# Reshaping a nanobody's interface with a bacterial DUF1292 protein

A tyrosine one residue from the end of the target's chain marked the site, offering a broad aromatic face among the lysines of a helix. The target was a bacterial DUF1292 domain-containing protein, and the binder was a nanobody. All structures and binding effects described here were computed, and none was measured.

Target sequence: MIDKENLIILTDGKGNEIQMEFLDLIEYEGYEYVVMAEDGSDEVVIMEQVPNADGTTATYNDVLNDEVINRVFDIFKEKYK

Starting nanobody: QVQLQESGGGLVAAGGSLRLSCAASGNDFIIIYSGWYRQAPGKERELVASIYRPAETKYADSVKGRFTISRDNAKNTVYLAMASLKPEDTAVYYCAARVFEFISDTQGRYRLRDYWGQGTQVTVSS

This is the structural model for those sequences.
Amino acid sequence: MIDKENLIILTDGKGNEIQMEFLDLIEYEGYEYVVMAEDGSDEVVIMEQVPNADGTTATYNDVLNDEVINRVFDIFKEKYK
Amino acid sequence: QVQLQESGGGLVAAGGSLRLSCAASGNDFIIIYSGWYRQAPGKERELVASIYRPAETKYADSVKGRFTISRDNAKNTVYLAMASLKPEDTAVYYCAARVFEFISDTQGRYRLRDYWGQGTQVTVSS
Repeated sequence: MIDKENLIILTDGKGNEIQMEFLDLIEYEGYEYVVMAEDGSDEVVIMEQVPNADGTTATYNDVLNDEVINRVFDIFKEKYK
Repeated sequence: QVQLQESGGGLVAAGGSLRLSCAASGNDFIIIYSGWYRQAPGKERELVASIYRPAETKYADSVKGRFTISRDNAKNTVYLAMASLKPEDTAVYYCAARVFEFISDTQGRYRLRDYWGQGTQVTVSS
């Protein structure tokens, strides 16, 4: 079993906990986007990371713009080519 | 969908060298993590070396300075250069990878999967 390095837990709007693995942070057009994998589903997702005022936590927002999603995935893929 | 195939194992005298290779095959994939693990008889499988992102490497203490992991991204192949081999390095060596796969029927959908090779035997004689 391959050890996972960075696990984070997100809480959905119903209070359910979703364990995610952080893969990378991608800066695109002045915003930060995280590439993550959901534990159990194998699906890779993109969320916008917005640092909170406390300097140690962040809020993760859905990304609704498909063009942004595709561009972030392209940058991620190029980084690992 | 992705397959990993190790090669380069064999019998070698103590103090000798070997180079293991792990070739990945499949369609539309990117390896984001590669690792070499080993398992000696009666022991648990242990991490030997890993390479994460383009060049971030880690090694087990027992192999530092003797083993070097590297990648050739154009060939989808990871290598383990093993020098100054010792009898305690005798084991079956396994290649492992975490793979970013494009799912071609939906834009922007990708998955992350773990793959393992079948193993290659390394035997170091005293």

Numbering runs sequentially along each chain, without an antibody scheme. At the start, CDR1 and CDR2 met that tyrosine, Tyr80, while CDR3 paired with the target's backbone at Asp42 and Val44 and reached its N-terminal Ile2. Each variant was built on the baseline, the best design so far, and compared with it. All swaps were in the binder.

## 1. Tyr110 to Trp, Leu112 to Pro

In CDR3, Tyr110 paired with the backbone of target Val44 and touched Phe73 and Lys77. Binder Leu112 paired with target Asp42 and lay against Leu23 and Ala37. Computed binding went down, and the swaps were dropped. The complex could not be modelled reliably, but proline, lacking an amide hydrogen, may have disrupted the pairing.

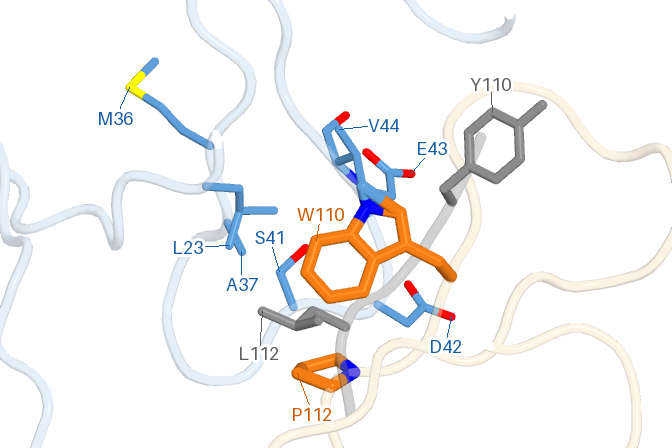
Tyr110 to Trp and Leu112 to Pro, with old side chains gray, new ones orange, and target residues including Leu23, Asp42 and Val44 blue. Dashes in these pictures mark polar contacts in a single prediction; only those that persist from model to model count as bonds in the text.

## 2. Arg98 to Phe, Leu112 to Met

Arg98 in CDR3 formed a salt bridge with target Glu21 and touched Ile2, while binder Leu112 rested on target Leu23 and Ala37. A large predicted loss ruled this pair out. No dependable placement emerged, so a broken salt bridge or poorly fitting methionine remained conjecture.

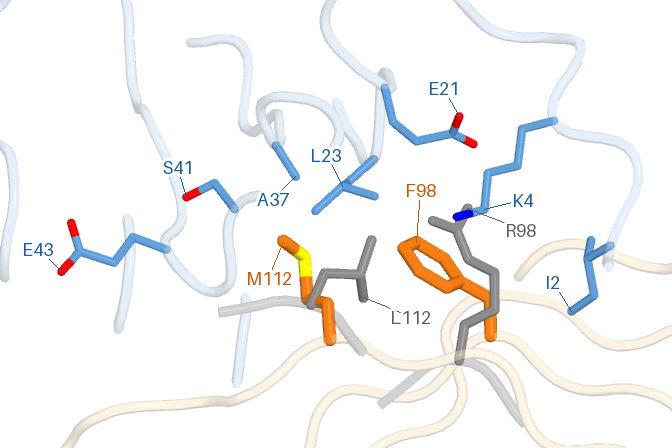
Arg98 to Phe and Leu112 to Met, with target Ile2, Glu21, Leu23 and Ala37.

## 3. Gly108 to Ala, Asp114 to Glu

Of these CDR3 residues, Gly108 had no consistent partner and Asp114 touched target Ile2. The variant brought a predicted gain and became the baseline. Glu114 reached target Met1 and hydrogen-bonded to the Ile2 backbone, Ala108 grazed target Asn70 and Phe73, and binder Arg109 gained a salt bridge with target Glu43. Glutamate's longer reach or a loop stiffened by alanine could have been responsible.

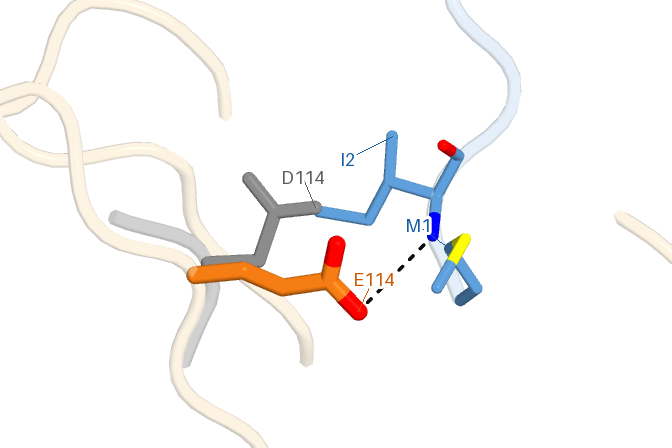
Asp114 to Glu beside target Met1 and Ile2.

## 4. Arg53 to Glu, Tyr110 to Phe

Arg53 in CDR2 leaned on target Tyr80 and bonded to its backbone; Tyr110 had a hydrogen bond to target Lys77 among its contacts. The result was a predicted loss, leaving the baseline in place. The new geometry was uncertain, though glutamate may have been repelled by target Asp24, the arginine's partner in the starting design.

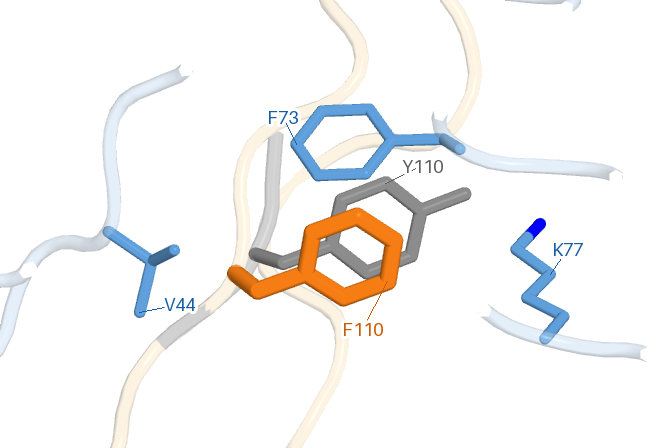
Tyr110 to Phe with target Val44, Phe73 and Lys77.

## 5. Tyr52 to Phe, Phe100 to Val

Tyr52 in CDR2 hydrogen-bonded to the backbone of target Leu23, and Phe100 in CDR3 covered target Val44, Phe73, Phe76 and Lys77. Computed binding went up, and both swaps were kept. Phe52 made only light contact, and Val100 retained target Val44 and Phe76. Binder Asp28 gained a salt bridge with target Lys77, while binder Ile30 and Pro54 reached target Phe76 and Tyr80, respectively. Trimming bulk perhaps let the neighbouring loops settle against the helix.

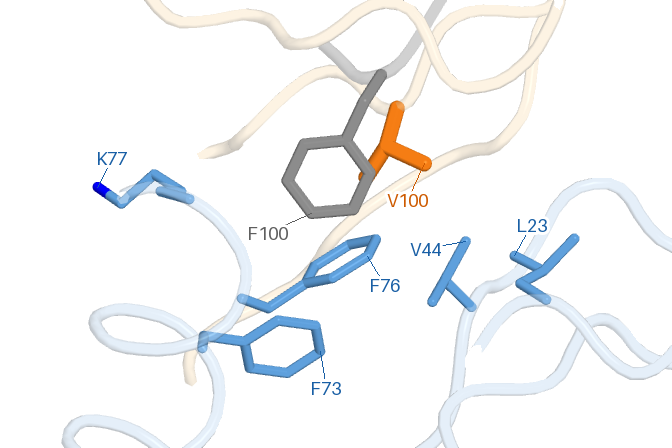
Phe100 to Val among target Val44, Phe73, Phe76 and Lys77.

## 6. Arg111 to His, Glu114 to Leu

Arg111 in CDR3 formed a salt bridge with target Asp42, and Glu114 held the target's N-terminus. Together the swaps gave a predicted loss and were discarded. His111 touched target Glu43 instead, Leu114 kept target Ile2 without the hydrogen bond, and binder Ala96 lost Ile2. The missing polar interactions were a plausible cause, though neither swap was isolated.

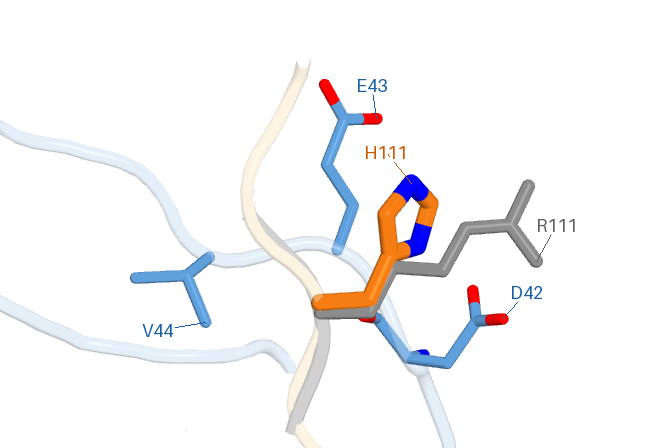
Arg111 to His near target Asp42, Glu43 and Val44.

## 7. Arg53 to Gly

In this baseline, Arg53 bonded to the backbone of target Leu23 and touched Asp24 and Tyr80. Computed binding hardly moved, so arginine stayed. Gly53 only brushed target Tyr80, but binder Ile32 and Phe52 picked up target Leu23 and Phe22, respectively, possibly compensating.

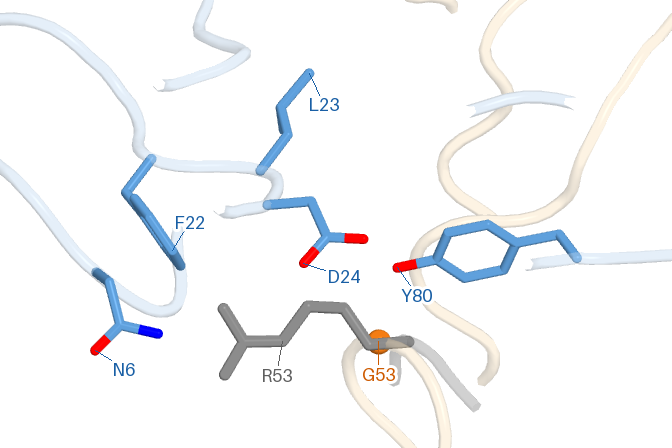
Arg53 to Gly with target Leu23, Asp24 and Tyr80.

## 8. Ile32 to Trp, Tyr110 to Phe

Ile32 in CDR1 sat against target Phe76 and Tyr80, and Tyr110 against target Val44 and Phe73. Computed binding fell, and the baseline stood. Both new rings touched more of the target, yet binder Ile30, Arg53 and Pro54 lost contact with target Phe76, Asp24 and Tyr80, respectively. The bulky tryptophan may have wedged its neighbours away.

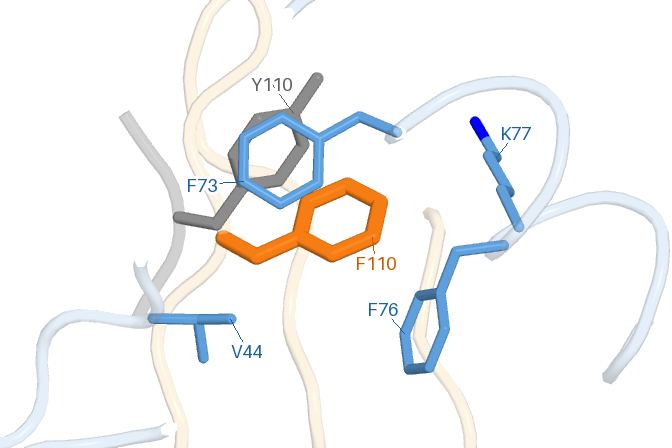
Tyr110 to Phe beside target Val44, Phe73, Phe76 and Lys77.

## 9. Tyr33 to Glu

Tyr33 in CDR1 rested on target Ile2. Its replacement produced a predicted loss and was not kept. Glu33 still touched Ile2 but lay near target Glu5 and Glu21. Repulsion probably outweighed the new hydrogen bonds from binder Tyr37 to the target's N-terminal backbone.

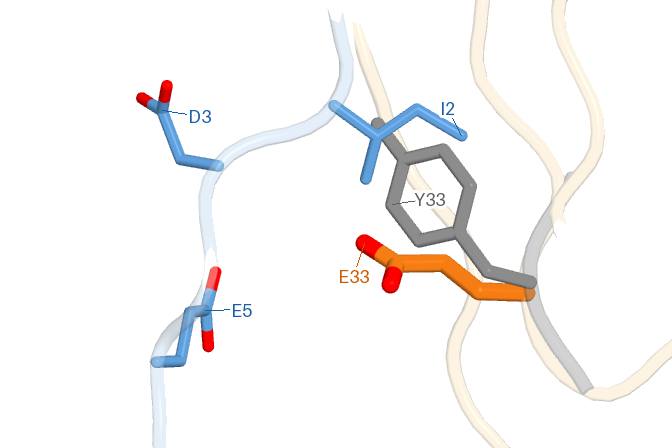
Tyr33 to Glu with target Ile2, Asp3 and Glu5.

## 10. Phe52 to Tyr, Arg109 to Tyr

Phe52 skimmed target Asn6, Phe22 and Leu23, while Arg109 in CDR3 made its salt bridge with target Glu43. Predicted binding was essentially unchanged, as was the baseline. Tyr52 touched target Glu5 and hydrogen-bonded to Asn6, and Tyr109 lay against target Glu43. The new bond may have offset the lost charge pair.

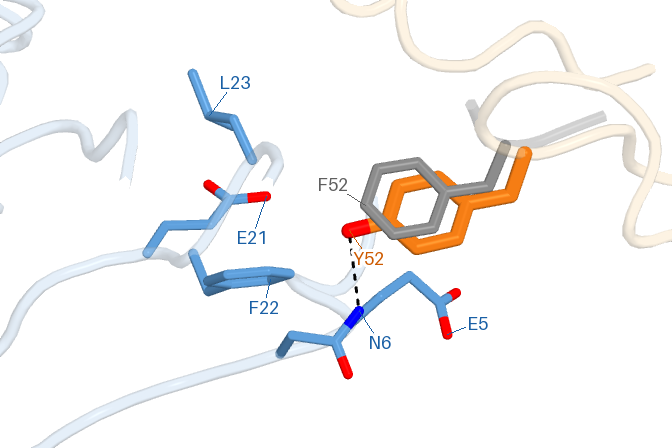
Phe52 to Tyr near target Glu5, Asn6, Phe22 and Leu23.

## 11. Tyr110 to Val, Glu114 to Met

Tyr110 contacted target Val44 and Phe73, and Glu114 held target Met1 and Ile2. Computed binding stayed about level, and neither swap was adopted. Val110 preserved those contacts and the backbone pairing, suggesting that the ring was dispensable. Met114 had no lasting partner, a cost perhaps balanced by a new salt bridge from binder Lys58 to target Asp3.

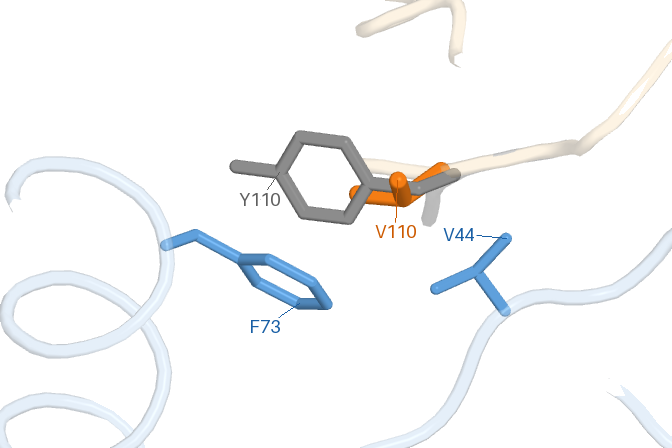
Tyr110 to Val against target Val44 and Phe73.

## 12. Arg53 to Phe

Arg53 spanned target Leu23, Asp24 and Tyr80. There was no clear predicted gain or loss, and the baseline remained. Phe53 lay against target Lys79 and Tyr80, while binder Pro54 and Asn73 lost Tyr80, apparently an even trade.

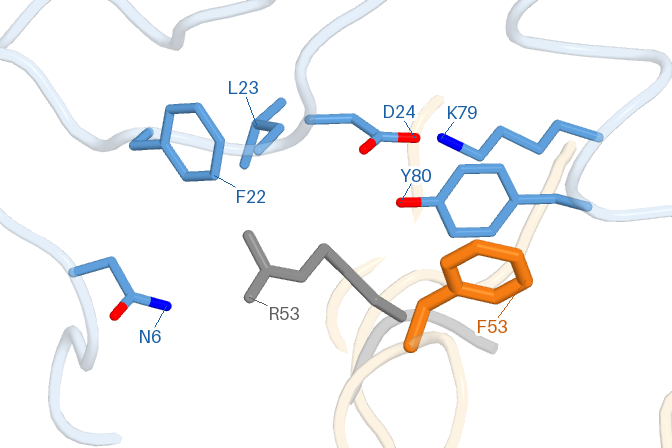
Arg53 to Phe with target Asp24, Lys79 and Tyr80.

## 13. Ile32 to Asp, Arg53 to Trp

Ile32 touched target Phe76 and shared target Tyr80 with Arg53. Computed binding went down sharply, and the variant was set aside. Asp32 made only a glancing contact with target Leu23, while Trp53 met target Lys79 and Tyr80, as the tolerated phenylalanine had. The likelier cause was therefore aspartate's charge facing a hydrophobic patch.

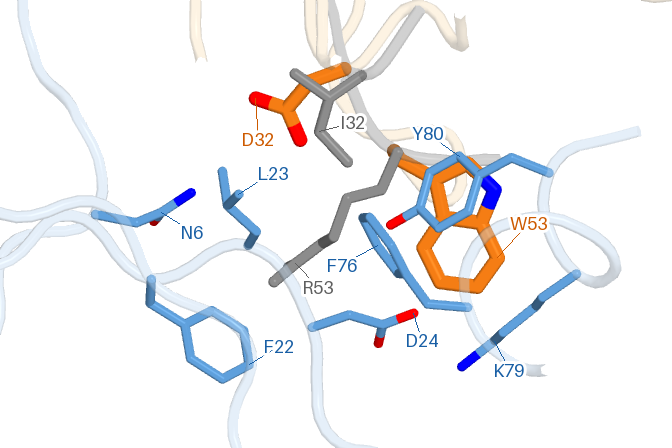
Ile32 to Asp and Arg53 to Trp, with target Leu23, Phe76, Lys79 and Tyr80.

## 14. Pro54 to Leu

Pro54 in CDR2 lay against target Lys79 and Tyr80. Leucine gave a predicted gain and entered the baseline. It kept the same partners, while binder Ile32 reached target Leu23, binder Phe52 reached target Phe22, and binder Arg53 formed a salt bridge with target Asp24. A freer backbone and larger side chain probably seated the loop better.

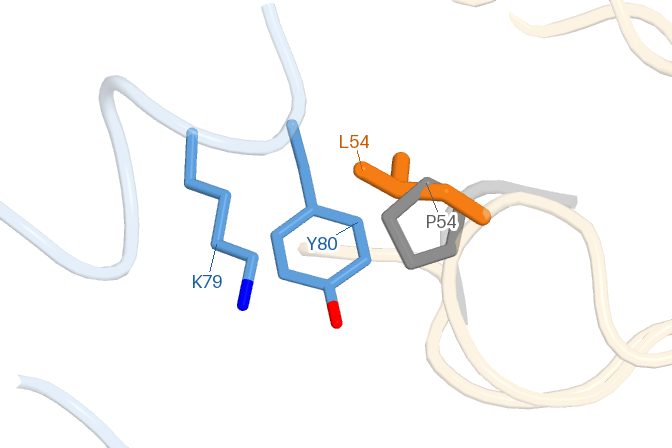
Pro54 to Leu beside target Lys79 and Tyr80.

## 15. Tyr110 to Phe

Tyr110 now touched target Val44, Phe73 and Lys77, hydrogen-bonding to the lysine. Removing its hydroxyl left computed binding much the same, and tyrosine was retained. Phe110 lost target Lys77 but kept the rest, including the backbone pairing. This suggested that the accompanying swaps drove the losses in variants 4 and 8.

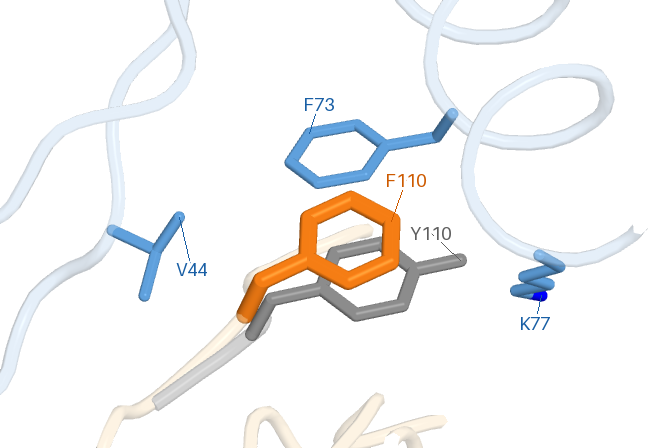
Tyr110 to Phe near target Val44, Phe73 and Lys77.

## 16. Ile30 to Val, Ser34 to Ala

In CDR1, Ile30 met target Phe76, Lys77 and Tyr80, whereas Ser34 made no regular contact. Computed binding rose, and both swaps were carried forward. Val30 kept the same partners and Ala34 acquired none, so the contacts did not explain the gain.

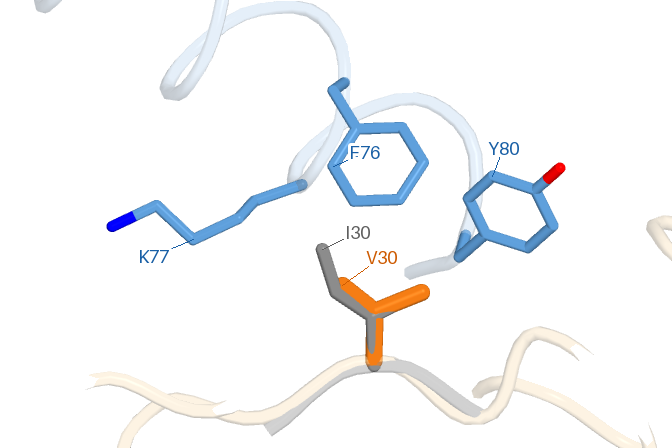
Ile30 to Val with target Phe76, Lys77 and Tyr80.

## 17. Ile31 to Leu, Ile32 to Val

Ile31 in CDR1 grazed target Tyr80, and Ile32 bridged target Leu23, Phe76 and Tyr80. The prediction was roughly a tie, so the baseline held. Leu31 remained peripheral, Val32 kept only target Phe76, and binder Arg111 and Arg113 lost their salt bridges with target Asp42. Valine's similar chemistry, with a new contact from binder Arg71 to target Tyr80, may have sufficed.

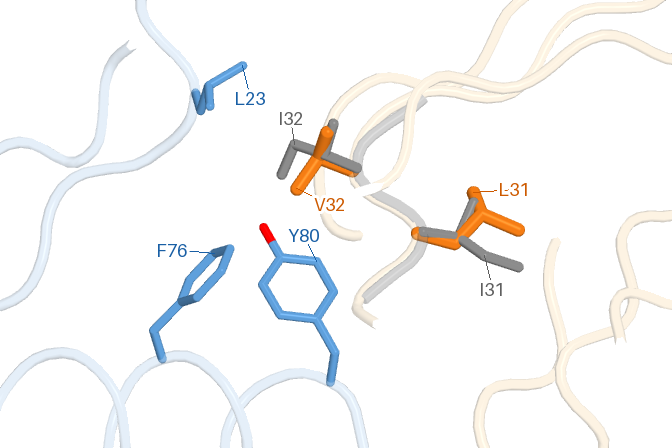
Ile31 to Leu and Ile32 to Val, with target Leu23, Phe76 and Tyr80.

## 18. Ile32 to Tyr

Ile32 again started among target Leu23, Phe76 and Tyr80. This single swap caused a large predicted loss and was rejected. Tyr32 bonded to the backbone of target Leu23 but left Phe76, as did binder Val30, and binder Phe52 lost target Asn6 and Phe22. The ring was probably too large and its tip too polar for this spot.

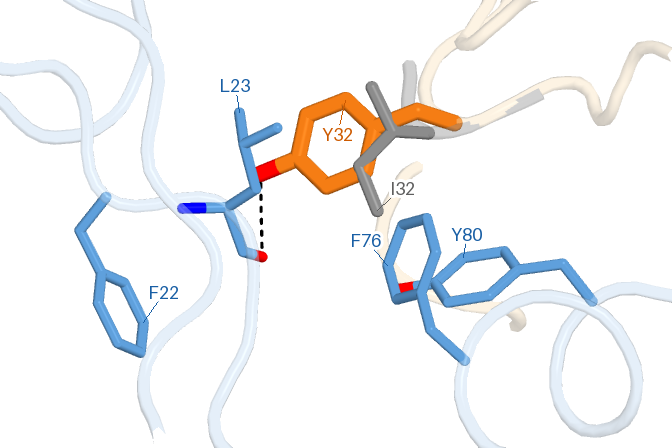
Ile32 to Tyr among target Phe22, Leu23, Phe76 and Tyr80.

## The resulting design and the target's preferences

Variant 16 was the best overall, with a confidently modelled interface and a large predicted gain over the start. It carried Ile30 to Val, Ser34 to Ala, Tyr52 to Phe, Pro54 to Leu, Phe100 to Val, Gly108 to Ala and Asp114 to Glu.

Final nanobody: QVQLQESGGGLVAAGGSLRLSCAASGNDFVIIYAGWYRQAPGKERELVASIFRLAETKYADSVKGRFTISRDNAKNTVYLAMASLKPEDTAVYYCAARVVEFISDTQARYRLREYWGQGTQVTVSS

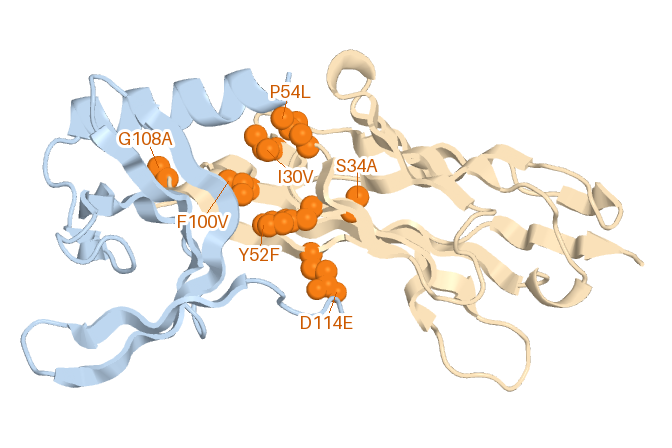
The whole final complex, with the target pale blue, the binder pale orange and side chains that differ from the start as orange spheres.

The predictions favored modest aliphatic side chains against the target's Leu23, Val44, Phe76 and Tyr80: valine at binder positions 30 and 100, leucine at 54, and isoleucine or valine at 32. Of the retained swaps, only the one at 54 was tested alone.

In CDR3, the favored designs kept the backbone pairing from binder positions 110 and 112 to target Val44 and Asp42, with leucine at 112 and tyrosine, phenylalanine or valine at 110. Around that core, binder Lys58, Arg98 and the other CDR3 arginines at the interface met acidic target residues, binder Asp28 met target Lys77, and binder Tyr33 and Glu114 held the target's N-terminus. Binder position 53 tolerated arginine, glycine or phenylalanine.

The predictions argued against large aromatics or aspartate at binder position 32, and against glutamate at 33 and probably 53. On the weaker evidence of paired swaps, they also disfavored disturbing binder Arg98, Arg111 or Leu112.